# Nanobody substitutions against a Vibrio NLP/P60 family protein

The target is an NLP/P60 family protein from Vibrio: MKHTGTQTLVTLVAVFLLTACASGPENNPRAKVNIKKIDVQLESHVSSKKTDELFHFYKIWHKTPYRYGGTTHKGVDCSGFVQIAFAQLFHQSIPRTTHLQSHIGTPIDYDDRQYGDLVFFKTGFNTLHVGFYLEDNSFMHASSSKGVIISRMDSPYWADTFWQVRRVN

The starting nanobody binder, numbered sequentially rather than by an antibody scheme: QVQLVQSGGGLVQAGGSLRLSCAASVRISSFLSMGWYRQAPGKQRELVADIANNGIIYYADSGKGRFTISRDNAKNTVYLQMNRLKPEDTAVYYCHADIEGDPELIAWGQGTQVTVSS

The predicted pose of the binder on its target:
Amino acid sequence: MKHTGTQTLVTLVAVFLLTACASGPENNPRAKVNIKKIDVQLESHVSSKKTDELFHFYKIWHKTPYRYGGTTHKGVDCSGFVQIAFAQLFHQSIPRTTHLQSHIGTPIDYDDRQYGDLVFFKTGFNTLHVGFYLEDNSFMHASSSKGVIISRMDSPYWADTFWQVRRVN
Amino acid sequence: QVQLVQSGGGLVQAGGSLRLSCAASVRISSFLSMGWYRQAPGKQRELVADIANNGIIYYADSGKGRFTISRDNAKNTVYLQMNRLKPEDTAVYYCHADIEGDPELIAWGQGTQVTVSS
């Protein structure tokens, strides 16, 4: 069963250690609260580091103009930008073109999308577009009209053209 | 019109090696990427490897660590070196080239059979 709270997997493992011999009474509320606070603090610290890396990447690439076939700060196309982002942010190689990218990884249901998932759109007759998911219905991509930007998946245009989500491990 | 001509397939024993070649009729330095797909009997065509115009290389898990893609711009040729071949690698291998990023302008080679006997 898919669970929308997959981010809490680590926290649940900590709860299963309640049989530890030092729990007398076995359910010390103070000890459990402390374990939970430590887990939340660690999660927050990791999230802050990822946010800093994403912010720095976006600051460098923001408004880079769209250029068909481009892979430099002088211009990028959608799949070239996503390829660069995967190399720099996620340390993963993905193929060069949107068509190739649309066939890698595993299909992900729309509601299960997570940071770093590829998001695909059919934006015209036989025309594909790709970006990568951030959070809160936002994705980063190289827009043909606006260059590298963050857009919302639930805006009318992107919701209407949405195709699929894929996760690359 | 771009033509891709493949060579280097054939029959090989398990554990052996083959080198596939794909020569283009035009300069490959202007292509967005080149690479290989394969199709085994009864299976869908799958991407094996891709080399991008900026040099980034992708390998599918099925060949990672055993297959090496490379390109020689002077010869307008892309190579797939396949080592430690397994019977599961038996397939028709198709060279592809993405030209200008238009999905309708993907060029395909004629296909070459690779057969790996146990």

Every structure and binding outcome here is a prediction from a modeled interface, not a measurement.

## Y58L and E100D

Binder Tyr58 rests against target Ile94, Pro95 and Ile104, while binder Glu100 touches target Tyr68 and makes a backbone hydrogen bond to it. What happens with leucine and aspartate in their places?

The pair is predicted to diminish binding sharply, so the starting nanobody remains the working design. No reliable pose emerges to show which substitution is responsible.

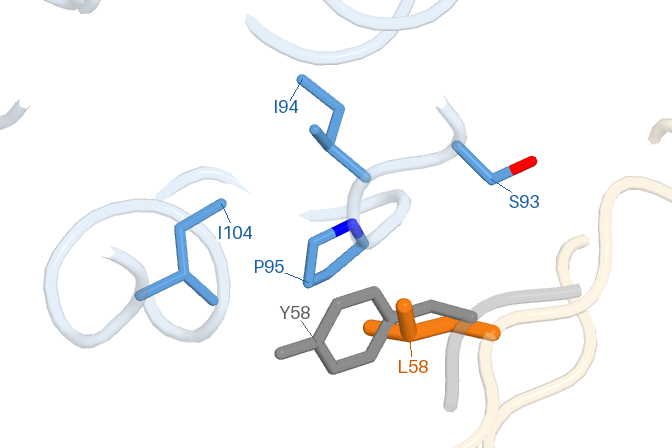
Y58L beside target Ile94, Pro95 and Ile104, with the old side chain gray, the new one orange and target residues blue. Dashes in these pictures mark polar contacts in a single prediction; the text counts only contacts that most of the models share.

## N53S and Y58F

Binder Asn53 hydrogen-bonds to target Arg96. What if it becomes serine while binder Tyr58, lying against target Ile94, Pro95 and Ile104, becomes phenylalanine?

Predicted binding holds about level, and the working design stays. Ser53 has no steady partner, but Phe58 still meets target Ile94 and Pro95, suggesting that the ring matters more than its hydroxyl.

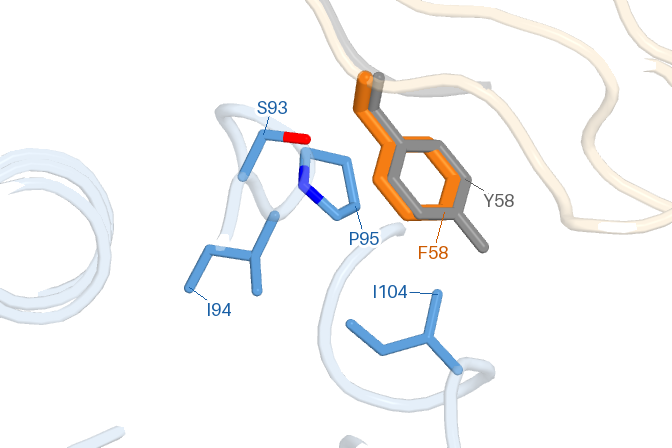
Y58F beside target Ser93, Ile94, Pro95 and Ile104.

## G101Y and D102Y

In the binder's CDR3 loop, the Gly101 backbone hydrogen-bonds to target Tyr68, and Asp102 has no lasting contact. What do two tyrosines do here?

They are predicted to boost binding and enter the working design. Tyr101 lies against target Tyr68 and hydrogen-bonds to target Tyr66, while Tyr102 finds no steady partner. Binder Glu100 trades its backbone bond to target Tyr68 for a bond to target Ser79, though it nears the like-charged target Asp77. Added aromatic contact may explain the gain, but neither substitution is tested alone.

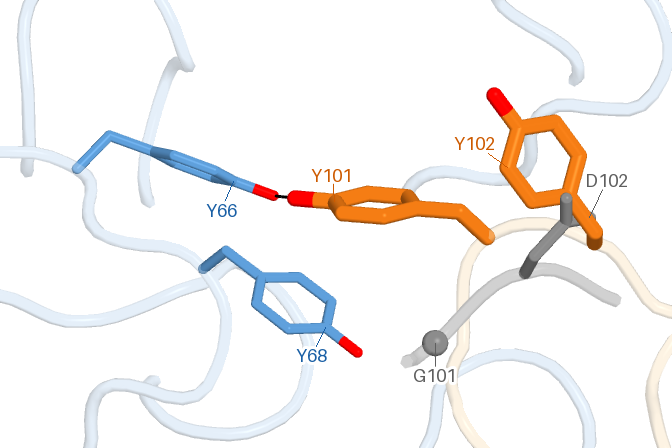
G101Y and D102Y near target Tyr66 and Tyr68, with the old binder laid onto the new pose.

## I56N and D98Y

Binder Ile56 leans on target Gln83, and binder Asp98 touches and hydrogen-bonds to target Thr97. How do asparagine and tyrosine fare instead?

This trial is predicted to diminish binding greatly and is dropped. The pose is uncertain, so lost nonpolar contact at 56 and crowding at 98 are only possibilities.

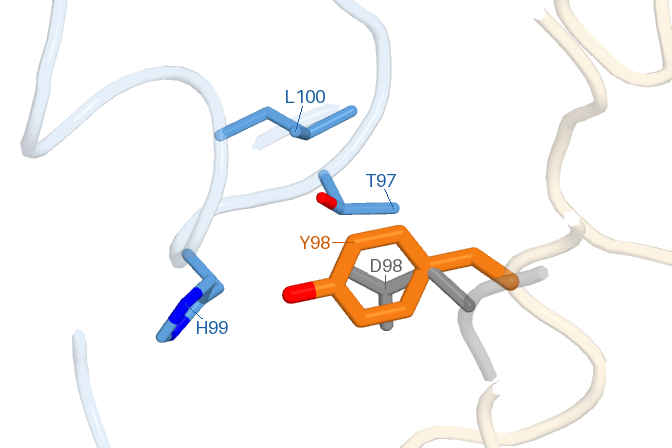
D98Y near target Thr97, His99 and Leu100.

## I56E and D98N

What if the same binder residues, the partners of target Gln83 and Thr97, become glutamate and asparagine?

Again the substitutions are predicted to diminish binding severely, with no dependable pose, and neither is kept. Asparagine is about the size of aspartate, so bulk at 98 cannot explain both trials. Both remove a hydrophobic side chain at 56 and a negative charge at 98, and either could matter.

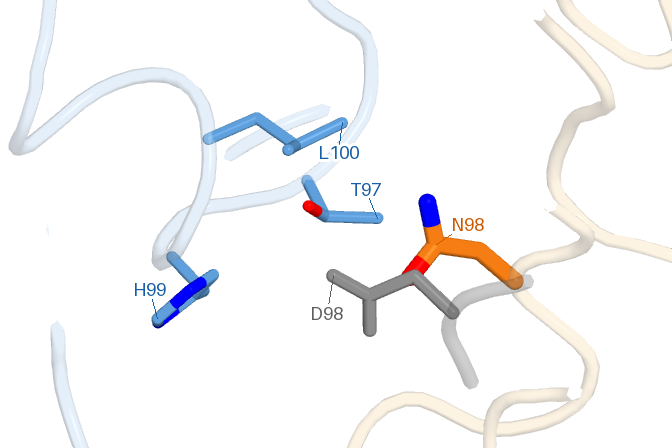
D98N near target Thr97, His99 and Leu100.

## H96F and P103S

Binder His96 sits against target Leu100, and binder Pro103 against target Asn126. What follows from phenylalanine and serine?

Together they are predicted to boost binding, and the working design takes both. Phe96 keeps the leucine contact, and the Ser103 backbone hydrogen-bonds to target His99. A nonpolar ring plausibly suits leucine, while replacing proline frees the backbone; their shares of the gain are unknown.

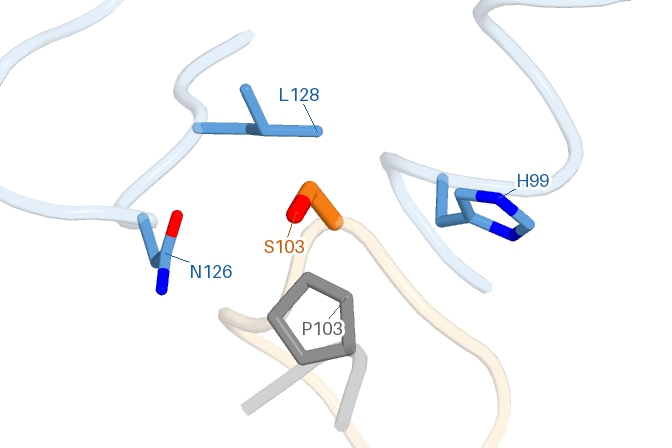
P103S near target His99, Asn126 and Leu128.

## L32P and A52G

Binder Leu32 now contacts target Tyr68, Gly69 and Arg96, and binder Ala52 meets that same arginine. What comes of proline and glycine?

The combination is predicted to diminish binding and is set aside. Pro32 only grazes target Arg96 and Thr97, Gly52 scarcely reaches the arginine, and binder Glu100 loses its hold on target Tyr68. Thinner packing is a likely cause.

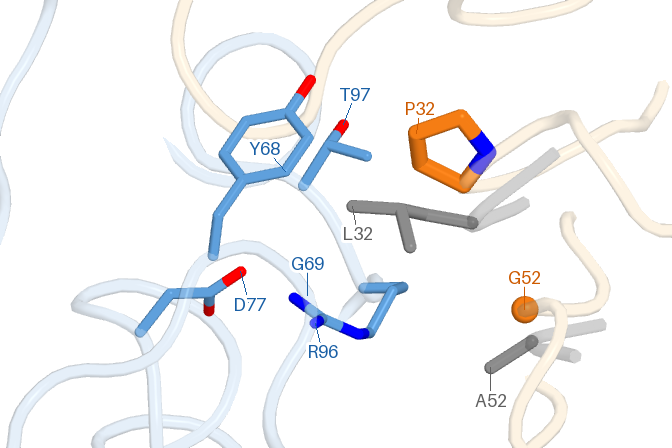
L32P and A52G near target Tyr68, Gly69, Arg96 and Thr97.

## L32P and E104G

Binder Glu104 just brushes target His99. What if it becomes glycine while proline replaces binder Leu32 beside target Tyr68, Gly69 and Arg96?

This pairing is predicted to diminish binding strongly and is not kept. Both new residues make only faint contact, and binder Glu100 again loosens from target Tyr68. Binder Tyr101 gains contacts in the patch that leucine leaves, apparently without making up the loss.

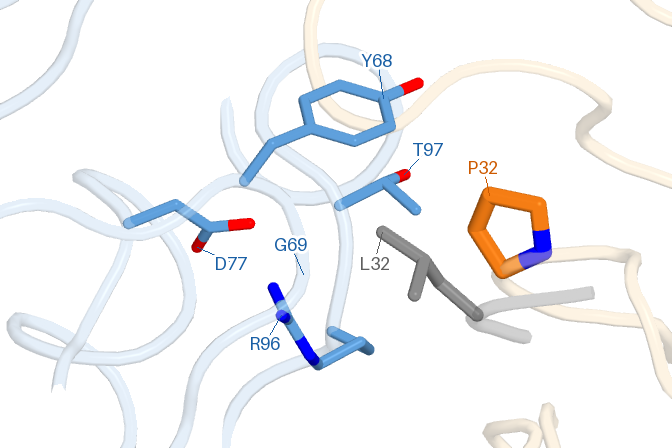
L32P near target Tyr68, Gly69, Arg96 and Thr97.

## Y58F and S103P

Binder Tyr58 covers target Ser93, Ile94 and Pro95, and the binder's Ser103 backbone bonds to target His99. What happens with phenylalanine at 58 and proline back at 103?

These substitutions are predicted to diminish binding steeply, leaving the working design unchanged. Phe58 still packs against the target, but Pro103 has no stable contact and the pose shifts. Since Y58F was tolerated earlier, the stiffer backbone and lost hydrogen bond are the likelier cause.

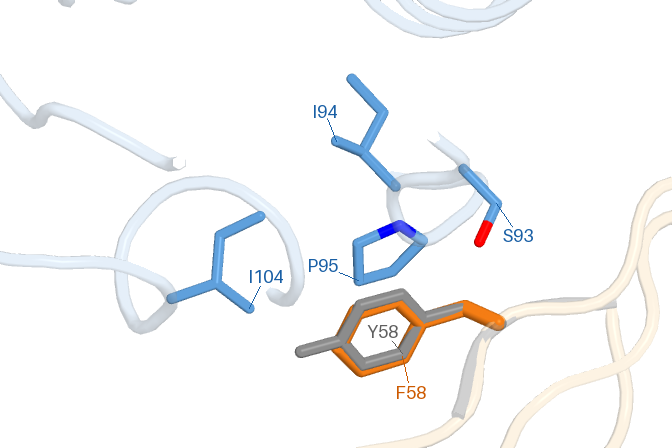
Y58F with target Ser93, Ile94, Pro95 and Ile104.

## Y58F and Y102D

Binder Tyr102 skims target His99, Asn126 and Leu128. What if it reverts to aspartate while binder Tyr58, over target Ser93 to Pro95, becomes phenylalanine?

Binding is predicted to stay much the same, so the working design keeps both tyrosines. Phe58 preserves the ring's contacts and Asp102 meets target Asn126. Neither the hydroxyl at 58 nor the ring at 102 appears essential.

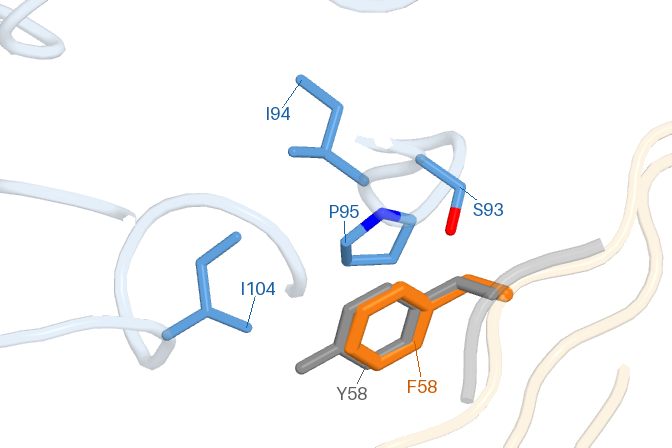
Y58F next to target Ser93, Ile94, Pro95 and Ile104.

## L32I and S103D

Binder Leu32 touches target Tyr68, Gly69 and Arg96, while binder Ser103 bonds to target His99. How do isoleucine and aspartate compare?

Modest as they look, they are predicted to diminish binding greatly and are discarded. Without a trustworthy pose, contacts cannot explain the loss.

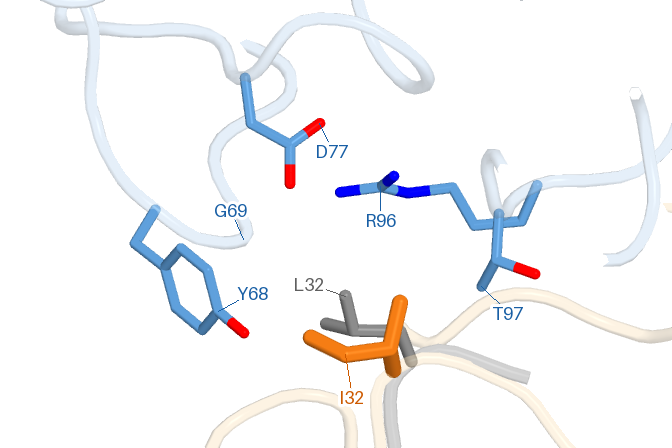
L32I near target Tyr68, Gly69, Arg96 and Thr97.

## F96W and L105N

Binder Phe96 presses on target Leu100, and binder Leu105 on target His99. What do tryptophan and asparagine bring?

The trial is predicted to diminish binding sharply, and the working design stands. No reliable pose results, although a larger ring might crowd the target and asparagine might give up useful nonpolar contact.

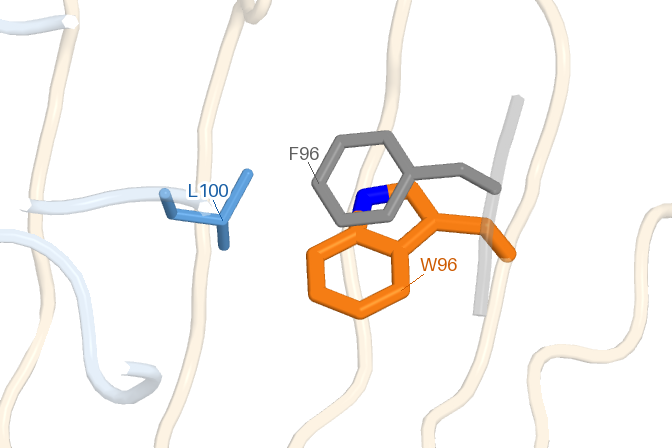
F96W beside target Leu100.

## D50E and A52V

Binder Asp50 fits against target Pro95 and Leu100 and hydrogen-bonds to the backbone of target Arg96, a residue that binder Ala52 also touches. What if they grow into glutamate and valine?

Enlarging both is predicted to diminish binding severely, so neither goes forward. The binder cannot be placed with confidence, perhaps because this site has little spare room.

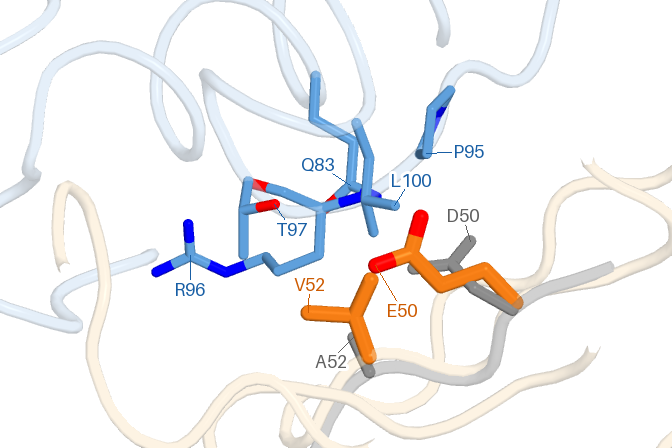
D50E and A52V near target Pro95, Arg96 and Leu100, with the variant laid onto the earlier pose.

## A52G and E104G

Binder Ala52 contacts target Arg96, and binder Glu104 lightly touches target His99. What happens when both become glycine?

The two are predicted to boost binding and join the working design. Gly52 hardly meets the arginine and Gly104 has no steady contact, but binder Asn53 gains hydrogen bonds to target Arg96 and the target's Gly69 backbone. Extra room or flexibility may let neighbors settle. Each glycine previously accompanied L32P, which points toward proline in those losses.

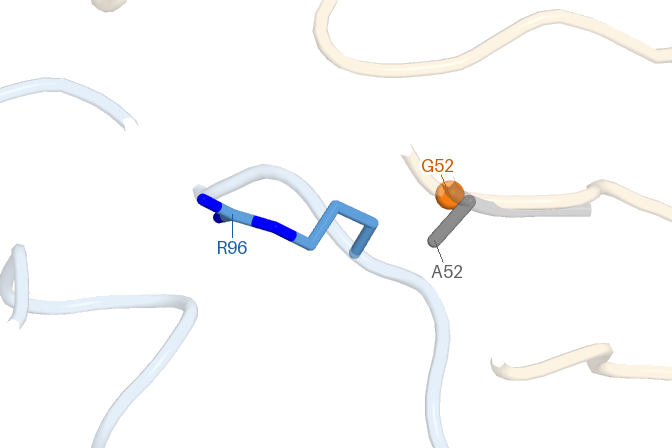
A52G beside target Arg96.

## N53S and E100I

Binder Asn53 now bonds to target Gly69 and Arg96, while binder Glu100 only grazes target Tyr68. What is the effect of serine and isoleucine?

They are predicted to diminish binding strongly and are left behind. Ile100 rests on target Tyr68, but Ser53 loses the hydrogen bonds. N53S was tolerated earlier, so those bonds may matter more in this design, or isoleucine may carry a cost that its contacts do not show.

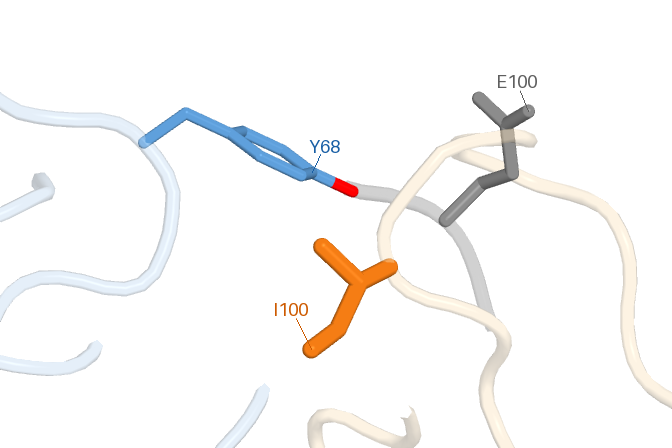
E100I beside target Tyr68, with the old binder laid onto the new pose.

## F31L and L32P

Binder Phe31 has no steady target contact, and binder Leu32 now lies against target Tyr68 and Thr97. What if they become leucine and proline?

This change is predicted to diminish binding and is not adopted. Pro32 merely brushes target Arg96 and Thr97, and binder Asn53 loses its hydrogen bonds. New contacts from binder Tyr101 again seem unable to compensate.

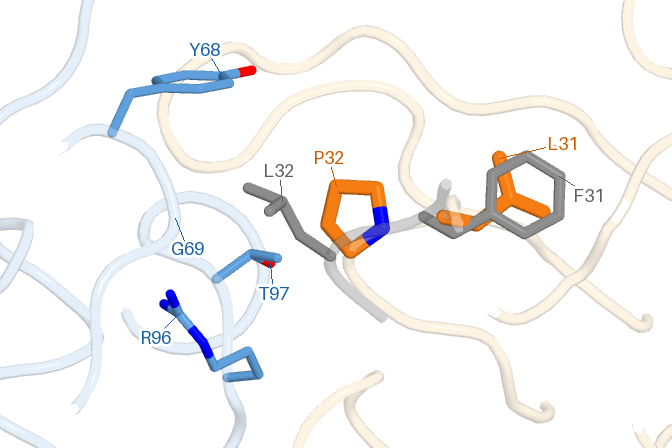
F31L and L32P near target Tyr68, Gly69, Arg96 and Thr97.

## What this target wants from a binder

The best design carries A52G, H96F, G101Y, D102Y, P103S and E104G, which together are predicted to boost binding greatly over the start, with a confidently modeled interface.

Its sequence: QVQLVQSGGGLVQAGGSLRLSCAASVRISSFLSMGWYRQAPGKQRELVADIGNNGIIYYADSGKGRFTISRDNAKNTVYLQMNRLKPEDTAVYYCFADIEYYSGLIAWGQGTQVTVSS

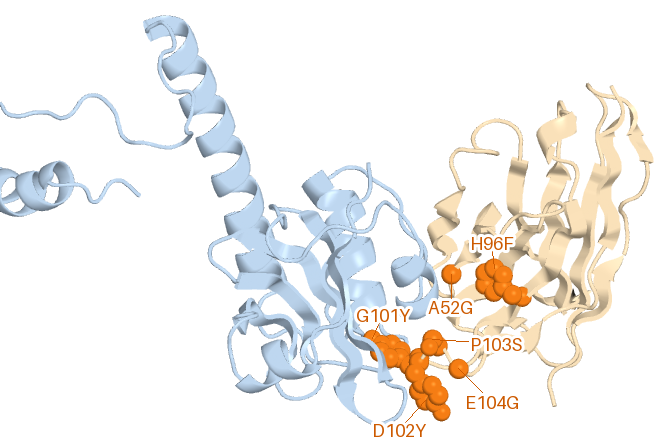
The final complex, with the target pale blue, the binder pale orange and side chains that differ from the start as orange spheres.

The predictions favor aromatic binder residues at three sites: Tyr58 or phenylalanine over target Ile94 and Pro95, Phe96 on target Leu100, and Tyr101 beside target Tyr66 and Tyr68. Binder framework residues Tyr37 and Leu47 also flank that leucine.

Around target Arg96 and Thr97, they favor hydrogen bonds from binder Asp50, Asn53 and Asp98, with a tiny residue at 52. They also favor keeping the binder's hydrophobic Leu32 and Ile56, and its Ser103 near target His99.

The predictions argue against proline at binder position 32 or its return at 103. More tentatively, they disfavor larger residues at 50 and 52, tryptophan at 96, and polar residues at 56 or 105. Because every trial pairs two substitutions, each single-position preference remains an inference.